# Fitting an antibody to a HypC/HybG/HupF family chaperone

A binder at this site must cover greasy side chains on strands and a terminal helix while accommodating the polar and charged groups among them, which are costly to strip of water without a partner. The target is a HypC/HybG/HupF family hydrogenase formation chaperone from the Patescibacteria group, and the binder is an antibody Fv. All structures and binding effects here are computed, with none measured at the bench.

Target sequence: MCVTFPGKIISKKGMTAVVESNGRKVEIKIDAVPDVKKEDWILVYGDLALKRMSKKEAEETIKILSND

Starting design: VH: QVQLVQSGAEVKKPGASVKVSCKASGYTFPYLLYSWVRQAPGQGIEWMGWIENDEGETNYAQKVQGRVTMTTDRSTSTAYMDLRSLRSDDTAVYYCARGYYFKVDDTLIADPMKVWGQGTTVTVSS VL: DVVMTQSPLSLPVTLGQPASISCRSSQSLVDKYGINALNWFQQRPGQSPRRLIYKASNRSSGVPDRFSGSGSGTDFTLKISRVEAEDVGFYYCMQDVQSPWTFGGGTKVEIK

Here is the predicted structure of the unmutated complex.
Amino acid sequence: MCVTFPGKIISKKGMTAVVESNGRKVEIKIDAVPDVKKEDWILVYGDLALKRMSKKEAEETIKILSND
Amino acid sequence: QVQLVQSGAEVKKPGASVKVSCKASGYTFPYLLYSWVRQAPGQGIEWMGWIENDEGETNYAQKVQGRVTMTTDRSTSTAYMDLRSLRSDDTAVYYCARGYYFKVDDTLIADPMKVWGQGTTVTVSS
Amino acid sequence: DVVMTQSPLSLPVTLGQPASISCRSSQSLVDKYGINALNWFQQRPGQSPRRLIYKASNRSSGVPDRFSGSGSGTDFTLKISRVEAEDVGFYYCMQDVQSPWTFGGGTKVEIK
């Protein structure tokens, strides 16, 4: 499991969200970014969403991290 | 596919300076973190510092603070470590290692030292 | 500075048998997000170091699955489930929770 990787919000329930990250669906705490919506991109670190990312930034980051 | 190629071995006298280069091949990414470490003969590994390639922020180990300058040149994908006022106990193999970082607020989160250079032997003798 | 203490200093192993290396830190390696900032490196004879494990338990790309990391806080372990001849060399833990980043003293793994 990658510790730091972009993820896309699939669904949201309170202060947690199901996020698709690196080919897996994981439950992520969104306290730091409570206004995220379905289809938004975020940076996942452990089980936390740390910040929002643009789609372009997320896709570029995925490409780089996946190639290394 | 990323390779880090360092400059060749150096022999120096005490009081001189050395500048080691570390050239990255492959594509670029804005949030790269270059770390420099050294390993004296028969010894373990000592961290010297890092430089991030977006704003040029550095963080140096106190032991070399004041004698070291780390820089990057984005146009050539090259990191440099300049160590001044050399002493005999600076004799070591110097490595660059590259990773990634993410800034969240004022916190830098490292994914450090993922790719390593081949090392540069620096010998300091009178 | 965070002091990193490895044990044992020398670890003779039999091919095909497991090996275990301990790393203890003088203070917690848990960062402000709850993640253990502990890395493991392998240095084969005559070669540059290679990262095996980051954030305590995450295997770097291309590292065989016989390597695993575990632990939290101040106590960490690197395990090799079945030692192979190519695993000979030195192993180092490193913390990146605070500056200066510090390495353990190393553990020499050799075939007996």

Numbering runs sequentially along each chain rather than following an antibody scheme.

## Round 1

The first variant is heavy-chain Val115Arg with light-chain Tyr54Leu + Ser61Arg. Valine has no steady contact, tyrosine rests on target Val3, and serine grazes target Asp68.

It ranks better than the start and becomes the running best. Heavy-chain Arg115 forms a salt bridge with Asp68, the target's acidic last residue, while the new light-chain residues only brush the target. Charge pairing is the likeliest explanation, though the mutations arrive together.

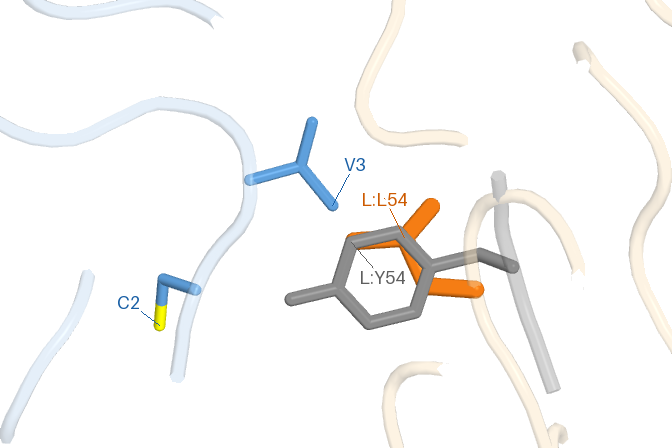
Light-chain Tyr54Leu beside target Cys2 and Val3, with the old side chain gray, the new one orange and the target blue. In every panel, a dashed line is a polar contact in that particular model; a bond that most other predictions lack is treated as absent in the text.

## Round 2

Heavy-chain Tyr31Ile + Tyr100Phe + Ile109Trp alters a tyrosine skimming target Glu57 and Thr61, a tyrosine lying on target Ile64, Leu65 and Asp68 and hydrogen-bonding to the last, and an isoleucine against target Tyr45.

The combination scores below the running best. Isoleucine reaches target Ile64 and tryptophan adds target Thr4 and Leu50, but phenylalanine lacks the bonding hydroxyl, and light-chain Asp31 loses its hydrogen bond to Tyr45. Extra packing apparently fails to repay the polar losses.

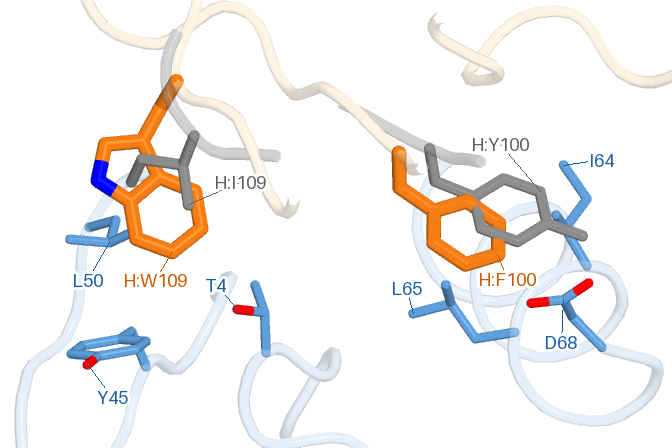
Heavy-chain Tyr100Phe + Ile109Trp with target Tyr45, Leu50, Ile64 and Asp68.

## Round 3

Heavy-chain Tyr31Asn + Ile109Pro + Arg115Lys changes the lightly touching tyrosine, the isoleucine on target Tyr45 and the arginine paired with target Asp68.

This is predicted to be deleterious. Asparagine and proline find no steady partner, and lysine touches Asp68 without a salt bridge. Any of these losses could contribute.

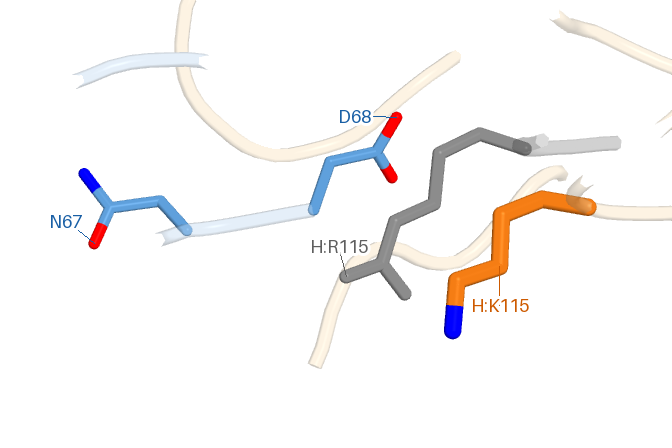
Heavy-chain Arg115Lys near target Asn67 and Asp68.

## Round 4

Heavy-chain Tyr31Trp enlarges the ring that skims target Glu57 and Thr61.

The mutation is predicted to be neutral and is not kept. Tryptophan settles on target Thr61 and Ile64, so more contact with this helix does not automatically improve the ranking.

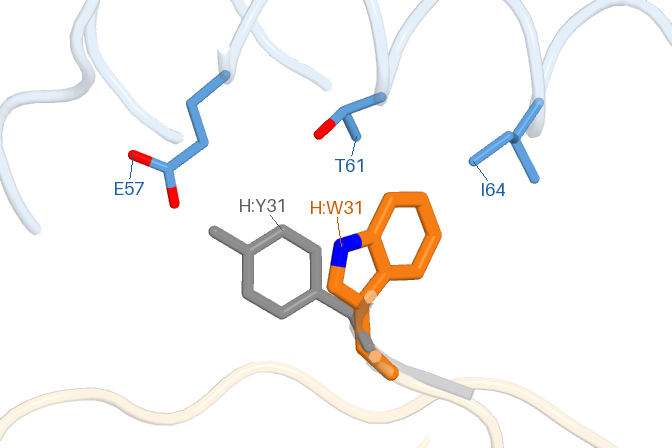
Heavy-chain Tyr31Trp with target Glu57, Thr61 and Ile64.

## Round 5

Heavy-chain Lys114Arg replaces a lysine that lies against target Asp68 and hydrogen-bonds to its backbone.

The variant scores above the running best and succeeds it. Arginine makes the same contacts, so these do not explain the gain. Its flat guanidinium group may offer better bonding geometry.

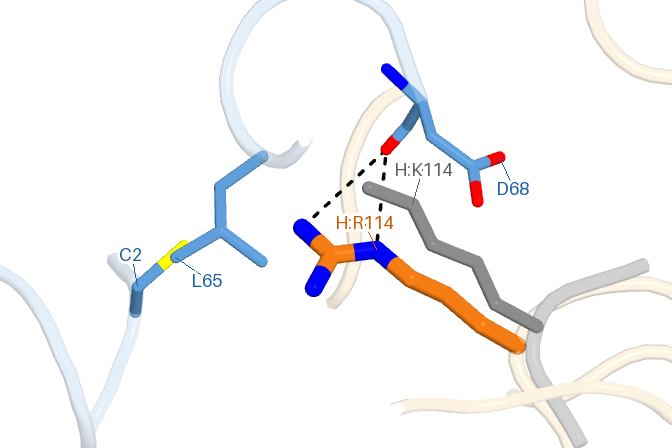
Heavy-chain Lys114Arg with target Cys2, Leu65 and Asp68.

## Round 6

Heavy-chain Arg115Val returns the salt-bridge partner of target Asp68 to its starting identity.

The reversion ranks worse. Valine makes no steady contact, and heavy-chain Arg114 also loses its hydrogen bond to the Asp68 backbone. This isolated change supports a contribution from heavy-chain Arg115 in round 1, and suggests that it steadies its neighbor.

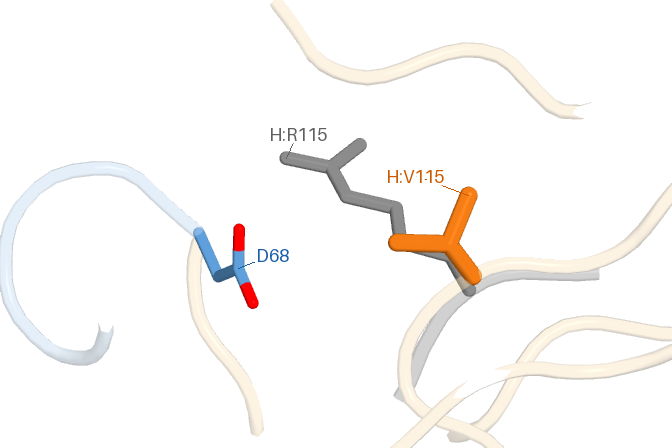
Heavy-chain Arg115Val beside target Asp68.

## Round 7

In heavy-chain Tyr31Met + Asp105Gly, the outgoing tyrosine only grazes target Glu57 and the aspartate has no steady contact.

The pair is predicted to be beneficial and is carried forward. Methionine lies against target Thr61 and Leu65, and heavy-chain Phe102 shifts from Thr61 to Leu65. A flexible nonpolar chain may suit this helix, while glycine, still without a partner, could relax CDR-H3 or help by removing a charge. Their contributions cannot be separated.

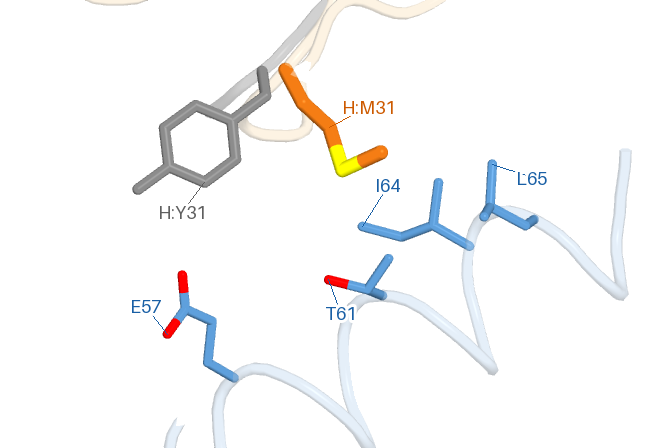
Heavy-chain Tyr31Met with target Glu57, Thr61, Ile64 and Leu65.

## Round 8

Light-chain Asp31Glu + Leu54Ile modifies an aspartate hydrogen-bonded to target Tyr45 and a leucine now resting on target Val3.

The result scores below the running best. Glutamate touches Tyr45 without bonding, and isoleucine scarcely reaches Val3. Length and branching seem to matter even when chemistry is conserved.

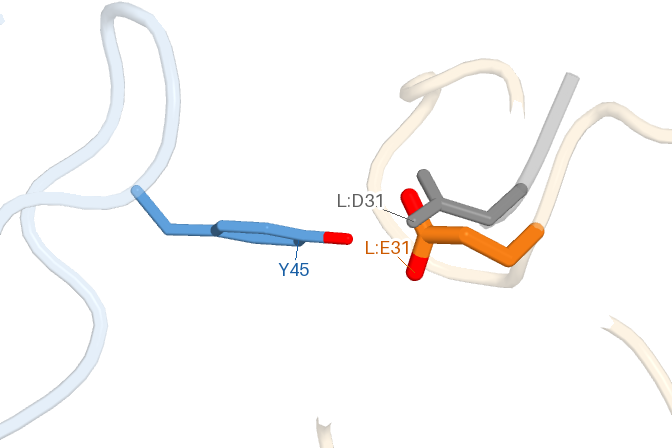
Light-chain Asp31Glu beside target Tyr45.

## Round 9

Heavy-chain Phe29Tyr + Tyr100Gly + Phe102Leu changes rings that contact, respectively, target Ile64; target Ile64, Leu65 and Asp68; and target Thr4, Leu43 and Leu65.

It ranks far worse, and no reliable binding arrangement emerges. New contacts cannot be assigned, but removing two aromatic rings plausibly hollows out the interface.

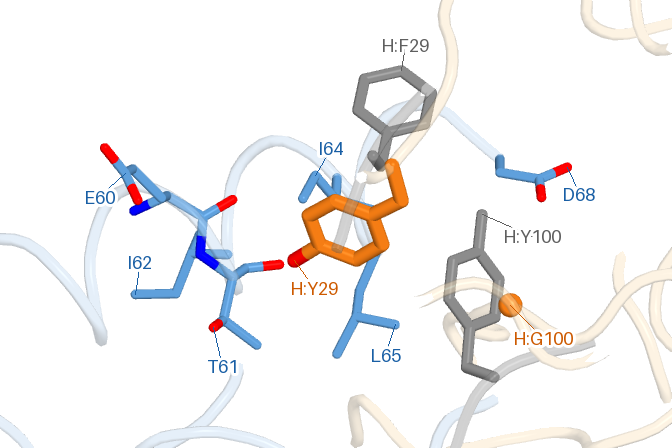
Heavy-chain Phe29Tyr + Tyr100Gly, overlaid on the earlier design's pose, with target Thr61, Ile64, Leu65 and Asp68.

## Round 10

Heavy-chain Tyr100Leu + Arg114Trp replaces residues that both hydrogen-bond to target Asp68.

These mutations are predicted to be deleterious. Leucine still covers target Ile64 and Leu65, and tryptophan touches Asp68, but neither bonds to it. Nonpolar contact is probably a poor substitute at this charged terminus.

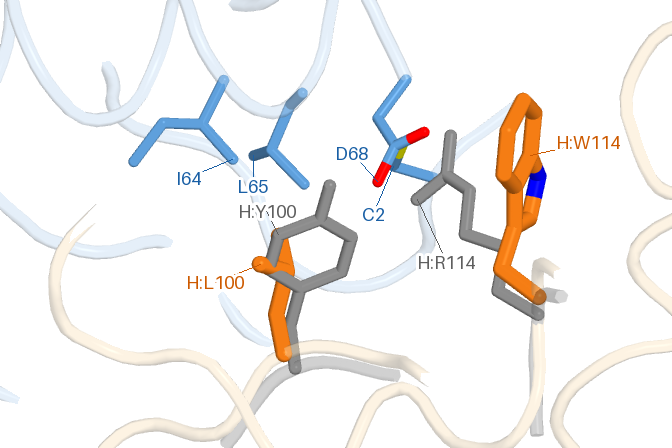
Heavy-chain Tyr100Leu + Arg114Trp with target Ile64, Leu65 and Asp68.

## Round 11

Heavy-chain Met31Lys + Ile109Glu puts charges in place of the methionine on target Thr61 and Leu65 and the isoleucine on target Tyr45.

The variant scores far below the running best. Lysine has no steady partner, although glutamate hydrogen-bonds to Tyr45 and heavy-chain Arg98 gains a salt bridge with target Asp68. Lost hydrophobic packing and the cost of burying charge may outweigh both bonds.

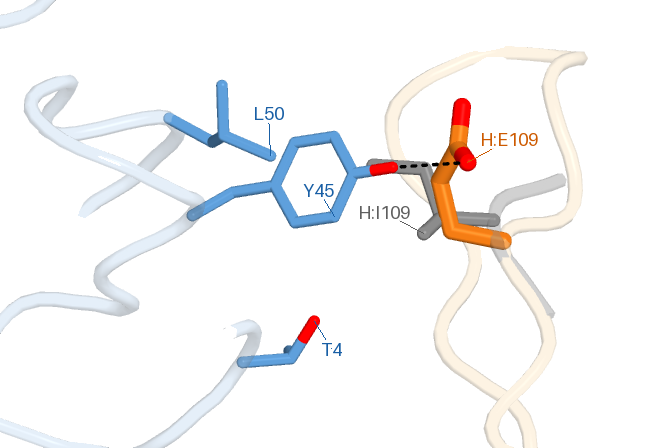
Heavy-chain Ile109Glu with target Thr4, Tyr45 and Leu50.

## Round 12

Light-chain Asp31Glu + Lys55Arg + Arg61Ile alters the aspartate bonded to target Tyr45, a lysine on target Val3, and an arginine that now touches target Asp68 and hydrogen-bonds to the backbone of target Ser66.

It ranks far worse, and the binder shifts. The new arginine bonds to Tyr45, glutamate disengages and isoleucine merely grazes Val3. Heavy-chain Met31 and Phe102 leave target Leu65, suggesting a weakened hold on the helix.

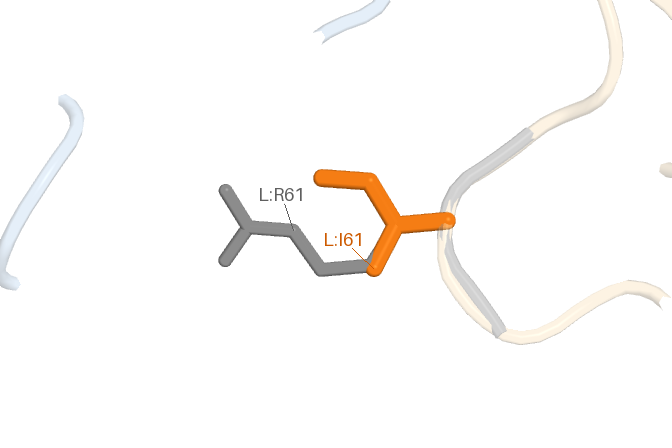
Light-chain Arg61Ile, with the old binder overlaid on the new pose and no target residue near enough to draw.

## Round 13

Heavy-chain Phe102Ser + Ile109Pro accompanies light-chain Ile35Val. The phenylalanine spans target Thr4, Leu43 and Leu65, and both isoleucines touch target Tyr45, the light-chain one also meeting target Gly46.

The set is predicted to be strongly deleterious. Serine hydrogen-bonds to target Lys51, proline contacts target Tyr45 and Leu50, and valine retains only Tyr45. Losing the ring between strands and helix is a likely cause.

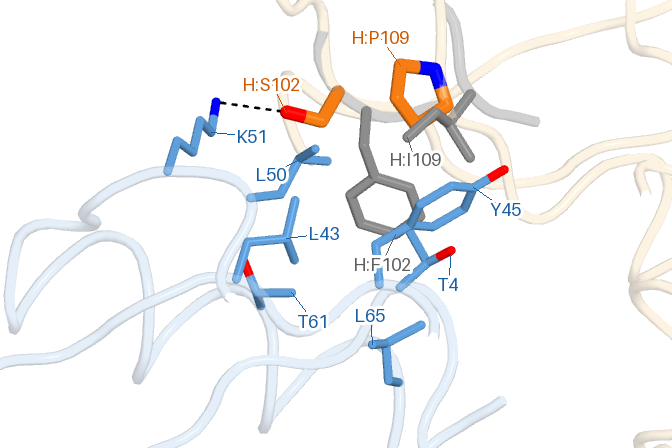
Heavy-chain Phe102Ser + Ile109Pro with target Leu43, Tyr45, Lys51 and Leu65.

## Round 14

Heavy-chain Ile109Trp joins light-chain Asp31Trp + Lys55Tyr, replacing the isoleucine and aspartate on target Tyr45 and the lysine on target Val3.

The design scores far below the running best. In a shifted pose, heavy-chain Trp109 covers target Tyr45, Leu48 and Leu50, light-chain Tyr55 bonds to Tyr45, and light-chain Trp31 has no steady contact. Heavy-chain Met31 and Phe102 lose target Leu65, perhaps because the added bulk displaces the binder.

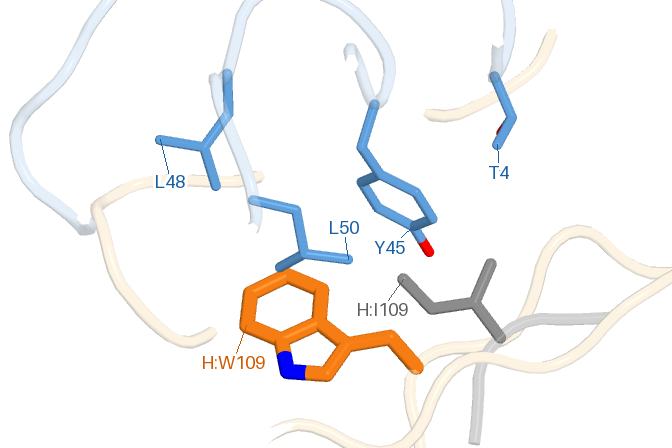
Heavy-chain Ile109Trp with target Thr4, Tyr45, Leu48 and Leu50.

## Round 15

Heavy-chain Tyr100Leu + Phe102Tyr, with light-chain Asp31Ile, changes both CDR-H3 rings on target Leu65 and the aspartate bonded to target Tyr45.

This ranks far worse. The binder moves: leucine lands on target Thr4, the new tyrosine trades Leu65 for target Leu50, and isoleucine makes no steady contact. Polar bonds gained elsewhere apparently cannot replace the lost packing on the helix.

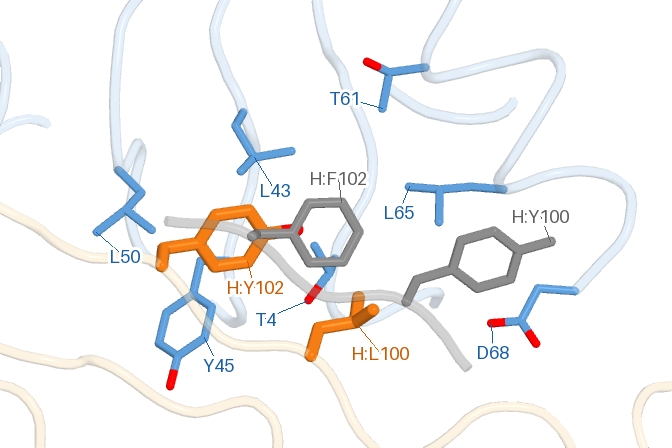
Heavy-chain Tyr100Leu + Phe102Tyr with target Thr4, Leu43, Leu50 and Leu65.

## Round 16

Light-chain Ile35Leu + Leu54Trp + Arg61Ile replaces residues touching, respectively, target Tyr45 and Gly46, target Val3, and target Ser66 and Asp68.

The mutations are predicted to be strongly deleterious. Leucine and tryptophan keep their predecessors' partners, while isoleucine only brushes the end of the helix. The lost hydrogen bond to Ser66 may matter, but the contacts do not fully explain so large a drop.

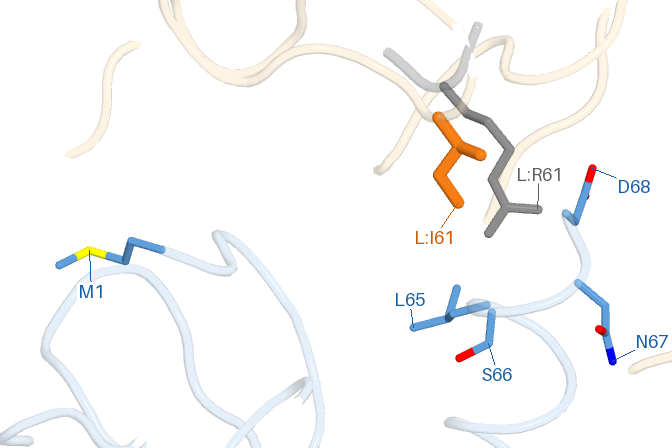
Light-chain Arg61Ile with target Leu65, Ser66, Asn67 and Asp68.

## The resulting design and what the site asks for

The best design is that of round 7, which ranks far better than the start and has a confidently predicted interface. It carries heavy-chain Tyr31Met + Asp105Gly + Lys114Arg + Val115Arg and light-chain Tyr54Leu + Ser61Arg.

Final design: VH: QVQLVQSGAEVKKPGASVKVSCKASGYTFPMLLYSWVRQAPGQGIEWMGWIENDEGETNYAQKVQGRVTMTTDRSTSTAYMDLRSLRSDDTAVYYCARGYYFKVGDTLIADPMRRWGQGTTVTVSS VL: DVVMTQSPLSLPVTLGQPASISCRSSQSLVDKYGINALNWFQQRPGQSPRRLILKASNRSRGVPDRFSGSGSGTDFTLKISRVEAEDVGFYYCMQDVQSPWTFGGGTKVEIK

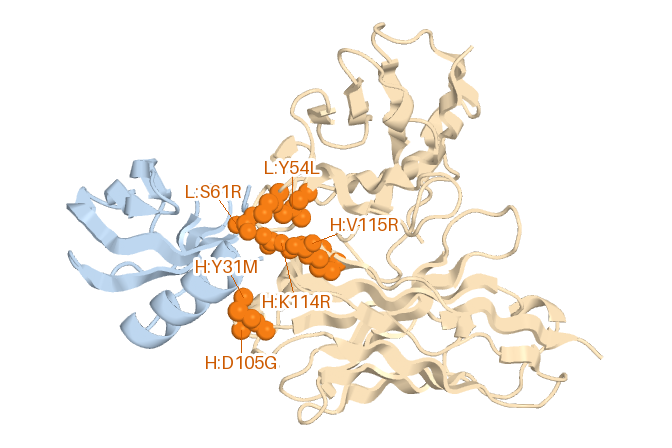
The final complex, with the target pale blue, the binder pale orange and side chains differing from the start as orange spheres.

Around target Asp68, the predictions favor arginine at heavy-chain 114 and 115, the only preferences established by single mutations. Evidence from combinations also supports the hydroxyl of heavy-chain Tyr100 and the reach of light-chain Arg61 to target Ser66.

On the target helix, they favor nonpolar cover from heavy-chain Phe29, Met31 and Tyr100, with heavy-chain Phe102 bridging to the strands. At target Tyr45, they favor a short hydrogen-bond acceptor, light-chain Asp31, alongside moderately sized hydrophobes at heavy-chain 109 and light-chain 35.

They disfavor combinations that remove the CDR-H3 rings, put charges on nonpolar contacts, crowd target Tyr45 with large aromatics, or trade hydrogen bonds at the target's terminus for packing alone.